Side-chain swaps in a minibinder against a Pseudomonadota anti-sigma factor antagonist

Target, the anti-sigma factor antagonist: MNLELETRNDVLILRLTGRLDSSSSPELERMVNEQLGAGTQRLVFDFSALDYISSAGLRVILLAGKKLRASKGKLVLVGLRDMVREVFEMSGFLTLFAVADTVDEGLAKV

Starting binder: DDDDEDDDEEEDDEMEDKIDSLLESIAKAVQLRRALRRRMRRNGNGKELERLLKELQRAMKGARKLLRSLIKEFLFDDDQQ

Backbone model:
Amino acid sequence: MNLELETRNDVLILRLTGRLDSSSSPELERMVNEQLGAGTQRLVFDFSALDYISSAGLRVILLAGKKLRASKGKLVLVGLRDMVREVFEMSGFLTLFAVADTVDEGLAKV
Amino acid sequence: DDDDEDDDEEEDDEMEDKIDSLLESIAKAVQLRRALRRRMRRNGNGKELERLLKELQRAMKGARKLLRSLIKEFLFDDDQQ
Repeated sequence: MNLELETRNDVLILRLTGRLDSSSSPELERMVNEQLGAGTQRLVFDFSALDYISSAGLRVILLAGKKLRASKGKLVLVGLRDMVREVFEMSGFLTLFAVADTVDEGLAKV
Repeated sequence: DDDDEDDDEEEDDEMEDKIDSLLESIAKAVQLRRALRRRMRRNGNGKELERLLKELQRAMKGARKLLRSLIKEFLFDDDQQ
């Protein structure tokens, strides 16, 4: 998995490429915890290049959401497609988290 | 923070365990559903595959309902009564 960070107008954008599974989830979790601990309150996960997600990956997203909610921050899920979108949909995440099709649309929601 | 749930976090271990189990089940079920749909498109044994797909979808719907309720409680535990 490749993880790229970008900041736009105080919004952190995390771009995920490849597979978010039990072997790659610790890297994402470490990065998310570092950024939230440093004060990040507006976060975009960009899934447009992600081809696979496991329960370990979903858990990282869920915990990030809980931490941001506790700090009154915002989280949006962007670019969900194919199997990854189906997993988020069937897990109920799409009814509990803000979603958008593109990063630009996601930025408007955080 | 994953590691913190075992030591110093809230005593909701049962709820988190249920969430983890359901997340794993749902992720696997989505992959199975996609595989079944691909086999049905290749004109395999359509009646048996169709029955299995319907049973899988019913189980997924039940699991999704429970999972959404647990995640909502986990995310909003004292704010959304």

All structures and outcomes here come from computational prediction, and none is a laboratory measurement.

Design 1 makes D12→K at a position in the binder's first helix with no stable target contact. Binding probably improves, and this design becomes the reference. K12 finds no steady partner either, so the contacts do not explain the gain.

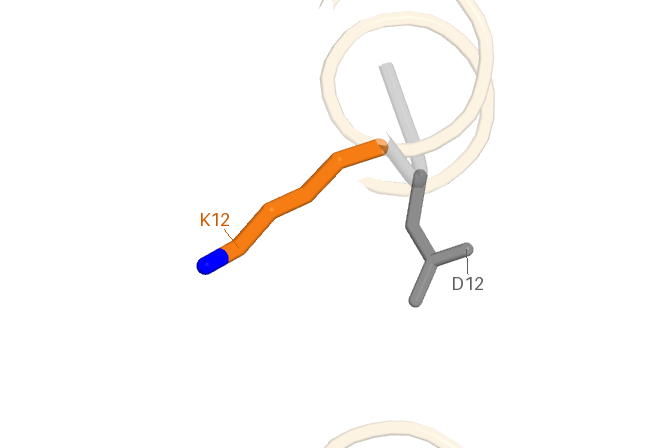
D12→K, with no target residue near enough to draw; close-ups show old side chains in gray, new ones in orange and target residues in blue. In every panel, a dashed line is a polar contact in that particular model; the text follows the consensus of the predictions, so the two can differ.

Design 2 is L23→F + R34→S, both in the first helix. L23 rests against target S55, L58 and F93, while R34 touches target M83 and forms a salt bridge with E86. The swaps give a severely compromised predicted affinity. No reliable bound arrangement emerges, and either the added bulk or the missing charge could be responsible.

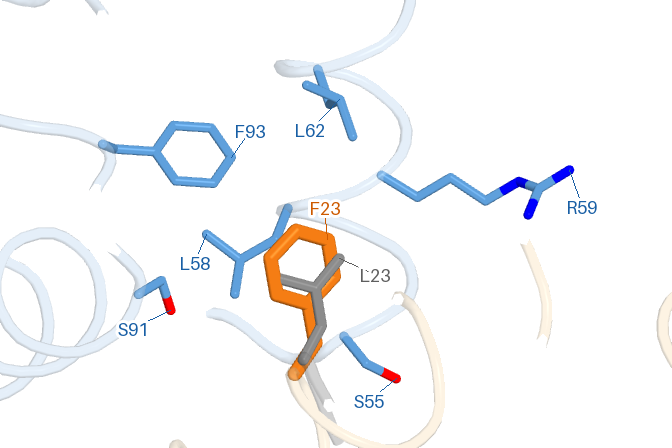
L23→F beside target S55, L58, L62 and F93.

Design 3 is R34→S + I71→V. R34 pairs with target E86, and I71, in the second helix, meets the hydrophobic target residues L62, F93 and L96. Predicted affinity is greatly diminished versus the reference. The binder's placement is again uncertain, and suspicion falls on the shared swap, R34→S.

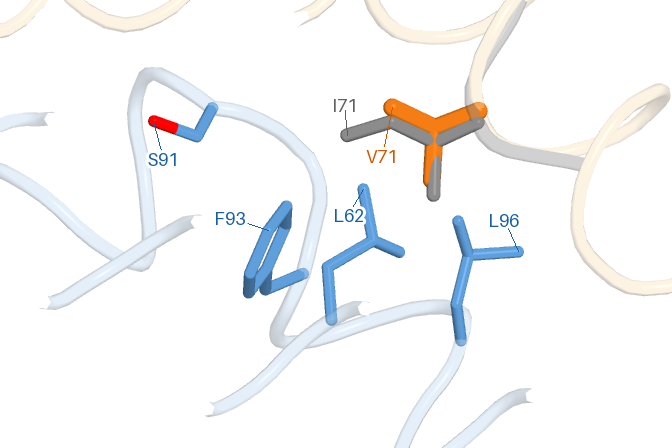
I71→V beside target L62, F93 and L96.

Design 4 is L23→F + A63→L. L23 contacts target S55, L58 and F93, whereas binder A63 has no steady partner. This variant is expected to bind about as before. F23 additionally reaches target R59 and L62, L63 stays off the target, and a hydrogen bond from binder Q31 to target Y52 disappears. The site appears to have room for a ring.

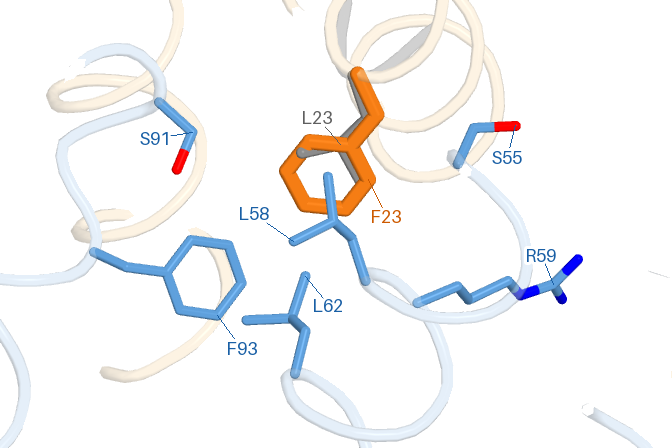
L23→F with target S55, L58, R59, L62 and F93.

Design 5 is R68→M + L75→V + D77→G, all in the second helix. R68 hydrogen-bonds to target T95 and touches L96, L75 lies against target L62, K66 and F97, and D77 has no stable contact. Against the reference, the combination likely ties on binding. M68 trades the hydrogen bond for contact with target G92 and F93, V75 no longer reaches F97, and G77 touches nothing. Gains and losses may offset each other.

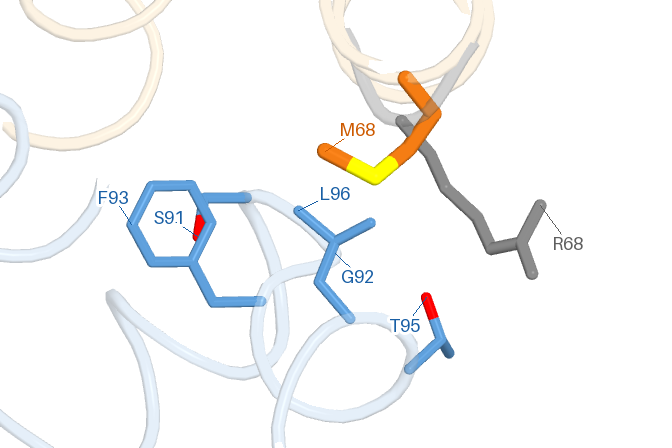
R68→M near target G92, F93, T95 and L96.

Design 6 is F74→L + D77→E. F74 covers target L62, L63 and K66, while D77 lacks a steady partner. Binding probably deteriorates. L74 loses target L63 and the backbone hydrogen bond to K66, and E77 gains nothing. Leucine may cover this patch less well than a broad ring does.

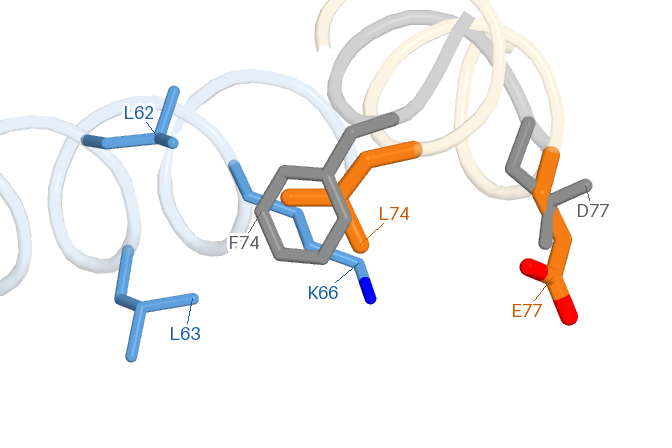
F74→L + D77→E with target L62, L63 and K66.

Design 7 is R34→S + R64→Q. R34 pairs with target E86, and R64, in the second helix, touches target M90 and G92 and hydrogen-bonds to the E89 backbone. The swaps compromise predicted affinity. Q64 keeps the hydrogen bond but loses G92, and S34 only grazes target M83. The missing salt bridge is a plausible cause, though either swap could contribute.

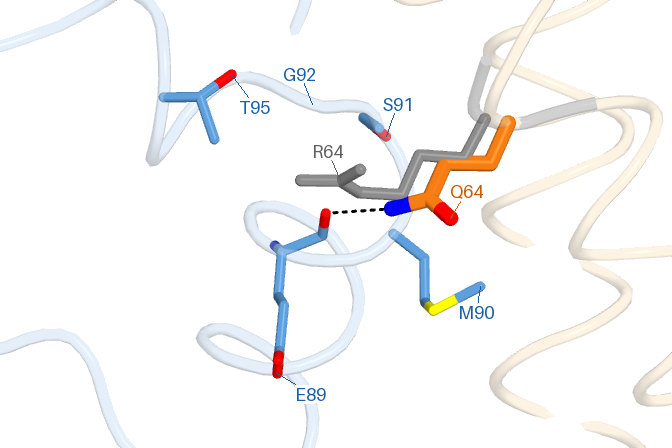
R64→Q beside target E89, M90 and G92.

Design 8 is F74→L + L75→I. These neighbors share target L62 and K66, with F74 also reaching L63 and L75 reaching F97. Predicted affinity falls far below that of the reference. The complex cannot be modelled with confidence. Isoleucine branches close to the backbone and suits helices less well than leucine, which may compound the loss of the ring.

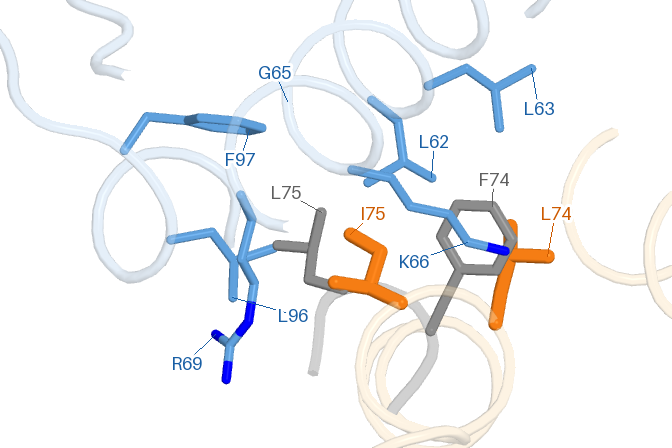
F74→L + L75→I facing target L62, L63, K66 and F97.

Design 9 makes K72→G in the second helix, where the lysine leans on target L96. This variant is expected to bind more loosely. G72 scarcely meets L96, and binder L23 and V30 lose target F93 and M83, respectively. Glycine removes the contacting side chain and may also loosen the helix.

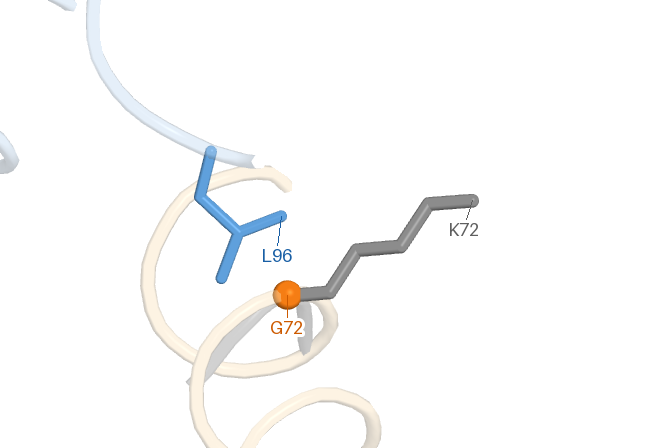
K72→G next to target L96.

Design 10 is L23→F + A27→V, one helical turn apart. L23 contacts target S55, L58 and F93, while A27 only brushes target S55 and V87. The pair likely wins on binding and becomes the reference. F23 adds target L62 and S91, V27 fits against target Y52, S54 and V87, and binder D77 gains a salt bridge to target K66. Since L23→F only tied in design 4, valine filling spare space may be the difference, alone or together with the ring.

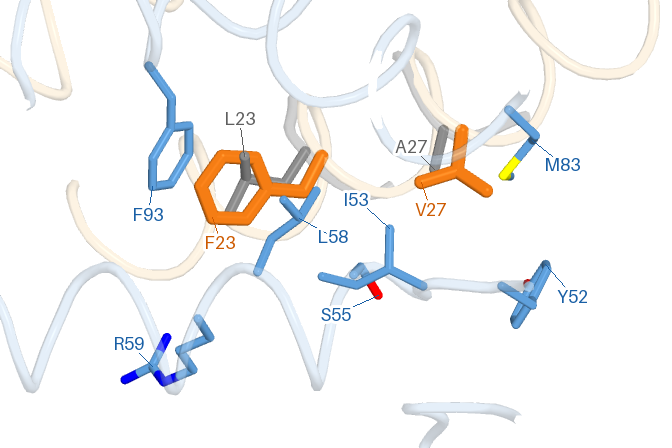
L23→F + A27→V among target Y52, S55, L58 and F93.

Design 11 makes D77→F, replacing the aspartate now paired with target K66. Binding probably persists unchanged. F77 makes no lasting contact, which suggests that this salt bridge contributes little.

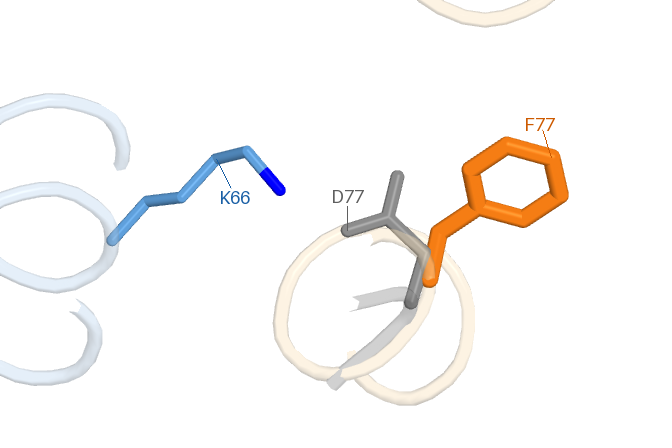
D77→F near target K66.

Design 12 makes L67→F in the second helix, where the leucine touches target S91. Predicted affinity is conserved. F67 contacts target M90 instead, and small gains and losses appear elsewhere. The ring seems to exchange one contact for a comparable one.

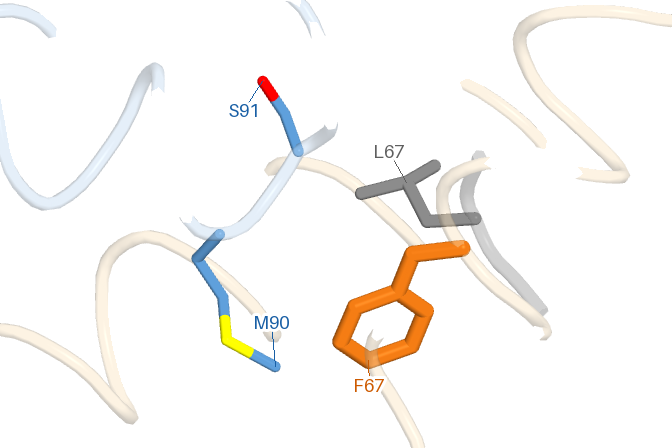
L67→F beside target M90 and S91.

Design 13 is R33→I + L75→Y. R33, in the first helix, forms a salt bridge with target E86, and L75 contacts target L62, K66, L96 and F97. Predicted affinity is sharply diminished. I33 hardly reaches target M90, while Y75 gains target L63 but loses L96 and F97. The lost charge pair and a poor fit of the larger, more polar tyrosine may both matter.

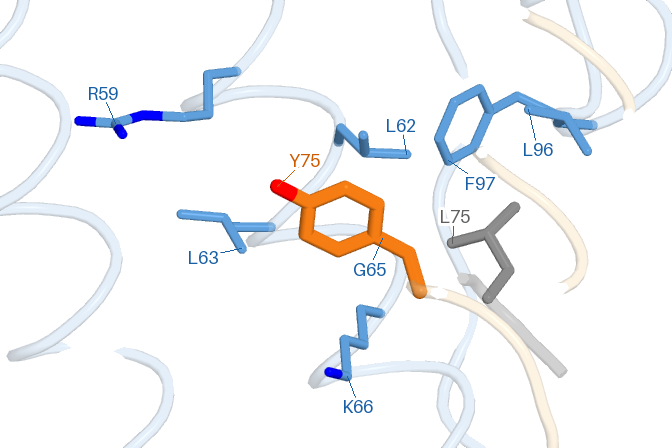
L75→Y with target L62, L63, K66, L96 and F97.

Design 14 applies R34→S + I71→V to the current reference, where R34 still meets target M83 and E86, and I71 meets target L62, F93 and L96. This variant is expected to bind more loosely. S34 gives up the salt bridge, and V71 falls short of L62. Every design containing R34→S has lost ground, which implicates that swap without isolating it.

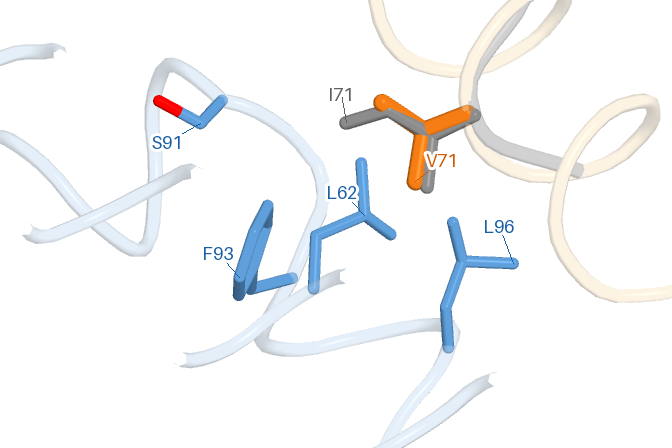
I71→V facing target L62, F93 and L96.

Design 15 makes E14→A at a first-helix position with no steady target contact. Against the reference, it likely ties on binding. A14 also stays clear of the target, consistent with a position outside the interface.

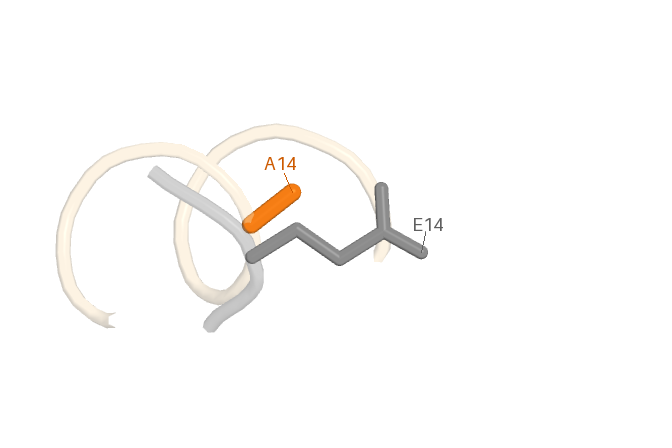
E14→A, with no target residue near enough to draw.

Design 16 makes R64→F, replacing the arginine that touches target M90 and hydrogen-bonds to the E89 backbone. Binding probably deteriorates. F64 keeps M90 but cannot supply the hydrogen bond, and binder M60 loses its own contact with M90. A rigid ring may fit here less well than a long, flexible, charged side chain.

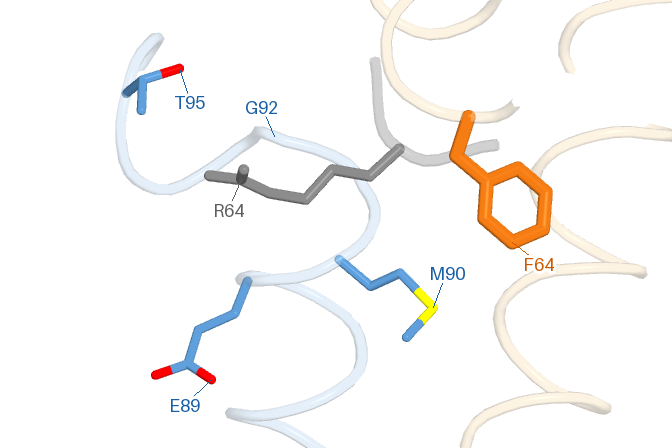
R64→F near target E89 and M90.

Design 17 is D20→V + L22→K + I71→V. In the first helix, D20 forms a salt bridge with target R59 and L22 has no stable contact, while I71 meets target L62, F93 and L96. The swaps improve predicted affinity, and this design becomes the reference. V20 lies against R59 without a charge pair, K22 stays off the target, and V71 keeps F93 and L96. Binder E16 gains target L63 and I26 gains target S91, although R64 loses its hydrogen bond. No swap can be credited individually, but the tolerance of V71 further implicates R34→S in designs 3 and 14.

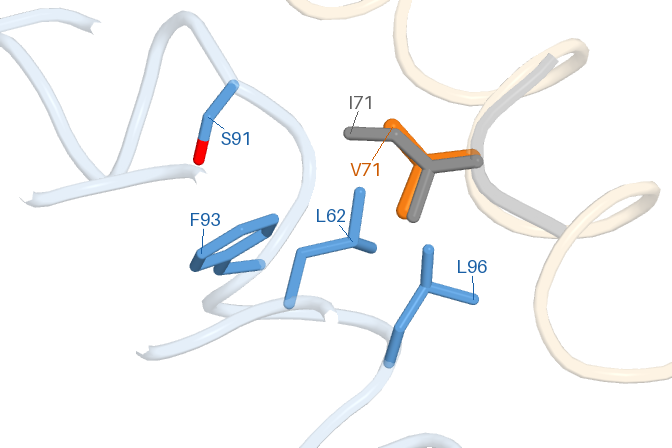
I71→V with target L62, S91, F93 and L96.

Design 18 makes R68→E, where the arginine touches target G92, T95 and L96 and hydrogen-bonds to T95. Predicted affinity is retained. E68 loses L96 but keeps the other contacts, so the sign of the charge seems unimportant here.

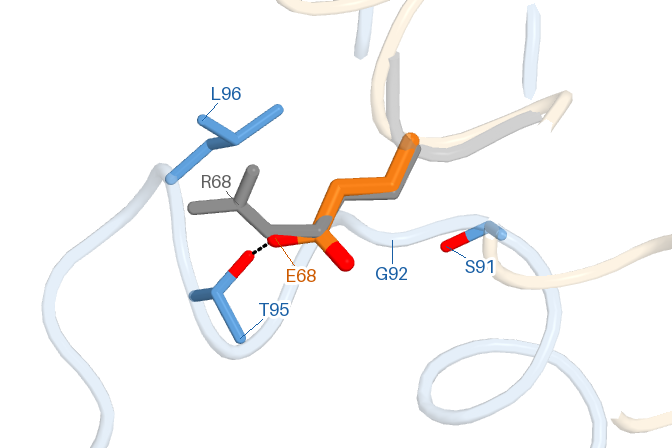
R68→E beside target G92, T95 and L96.

Design 19 is I26→N + R33→H + D77→G. I26 rests against target M90 and S91, while R33 and D77 form salt bridges with target E86 and K66, respectively. This variant is expected to bind more loosely. N26 hydrogen-bonds to S91 but leaves M90, and neither H33 nor G77 holds a contact. Because position 77 tolerated earlier swaps, lost hydrophobic contact at 26 or lost charge at 33 is the likelier cause.

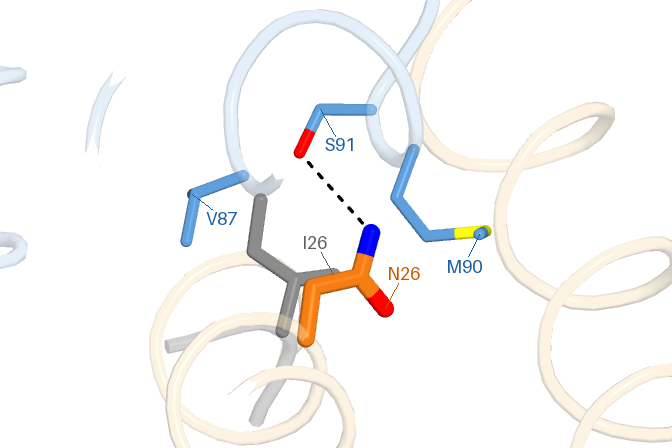
I26→N near target V87, M90 and S91.

Design 17 is the best overall, with a confidently modelled interface and far better predicted binding than the start. It carries D12→K + D20→V + L22→K + L23→F + I26's unchanged neighbor swap A27→V + I71→V.

Final binder: DDDDEDDDEEEKDEMEDKIVSKFESIVKAVQLRRALRRRMRRNGNGKELERLLKELQRAMKGARKLLRSLVKEFLFDDDQQ

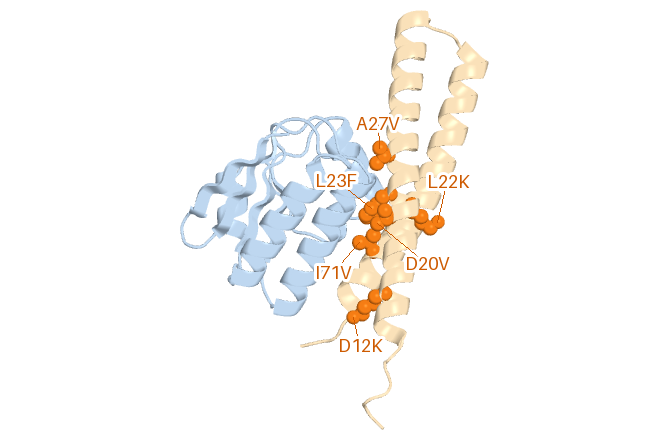
The final complex, with the target in pale blue, the binder in pale orange and side chains that differ from the start as orange spheres.

The predictions favor two helices that cover the target's hydrophobic surface, flanked by charge pairs. On the binder's first helix, this means phenylalanine at 23 against target L58, L62 and F93, together with valine at 27 against target Y52 and V87, and a hydrophobic residue at 26 against target M90. Arginines at 33 and 34 pair with target E86, and every design replacing either one fares worse, though always alongside other swaps. Binder E16 pairs with target R59, while position 20 can do without its charge.

On the second helix, the predictions favor arginine at 64 near target M90, isoleucine or valine at 71 against target F93 and L96, lysine at 72 against L96, phenylalanine at 74 over target L62, L63 and K66, and leucine at 75 reaching target F97. Binder positions 14, 67, 68 and 77 accept quite different side chains without a predicted gain. The clearest swaps to avoid are R64→F and K72→G, each unfavorable alone. R34→S, F74→L, L75→I, L75→Y and I26→N also merit caution, as they appear only in combinations predicted to weaken binding.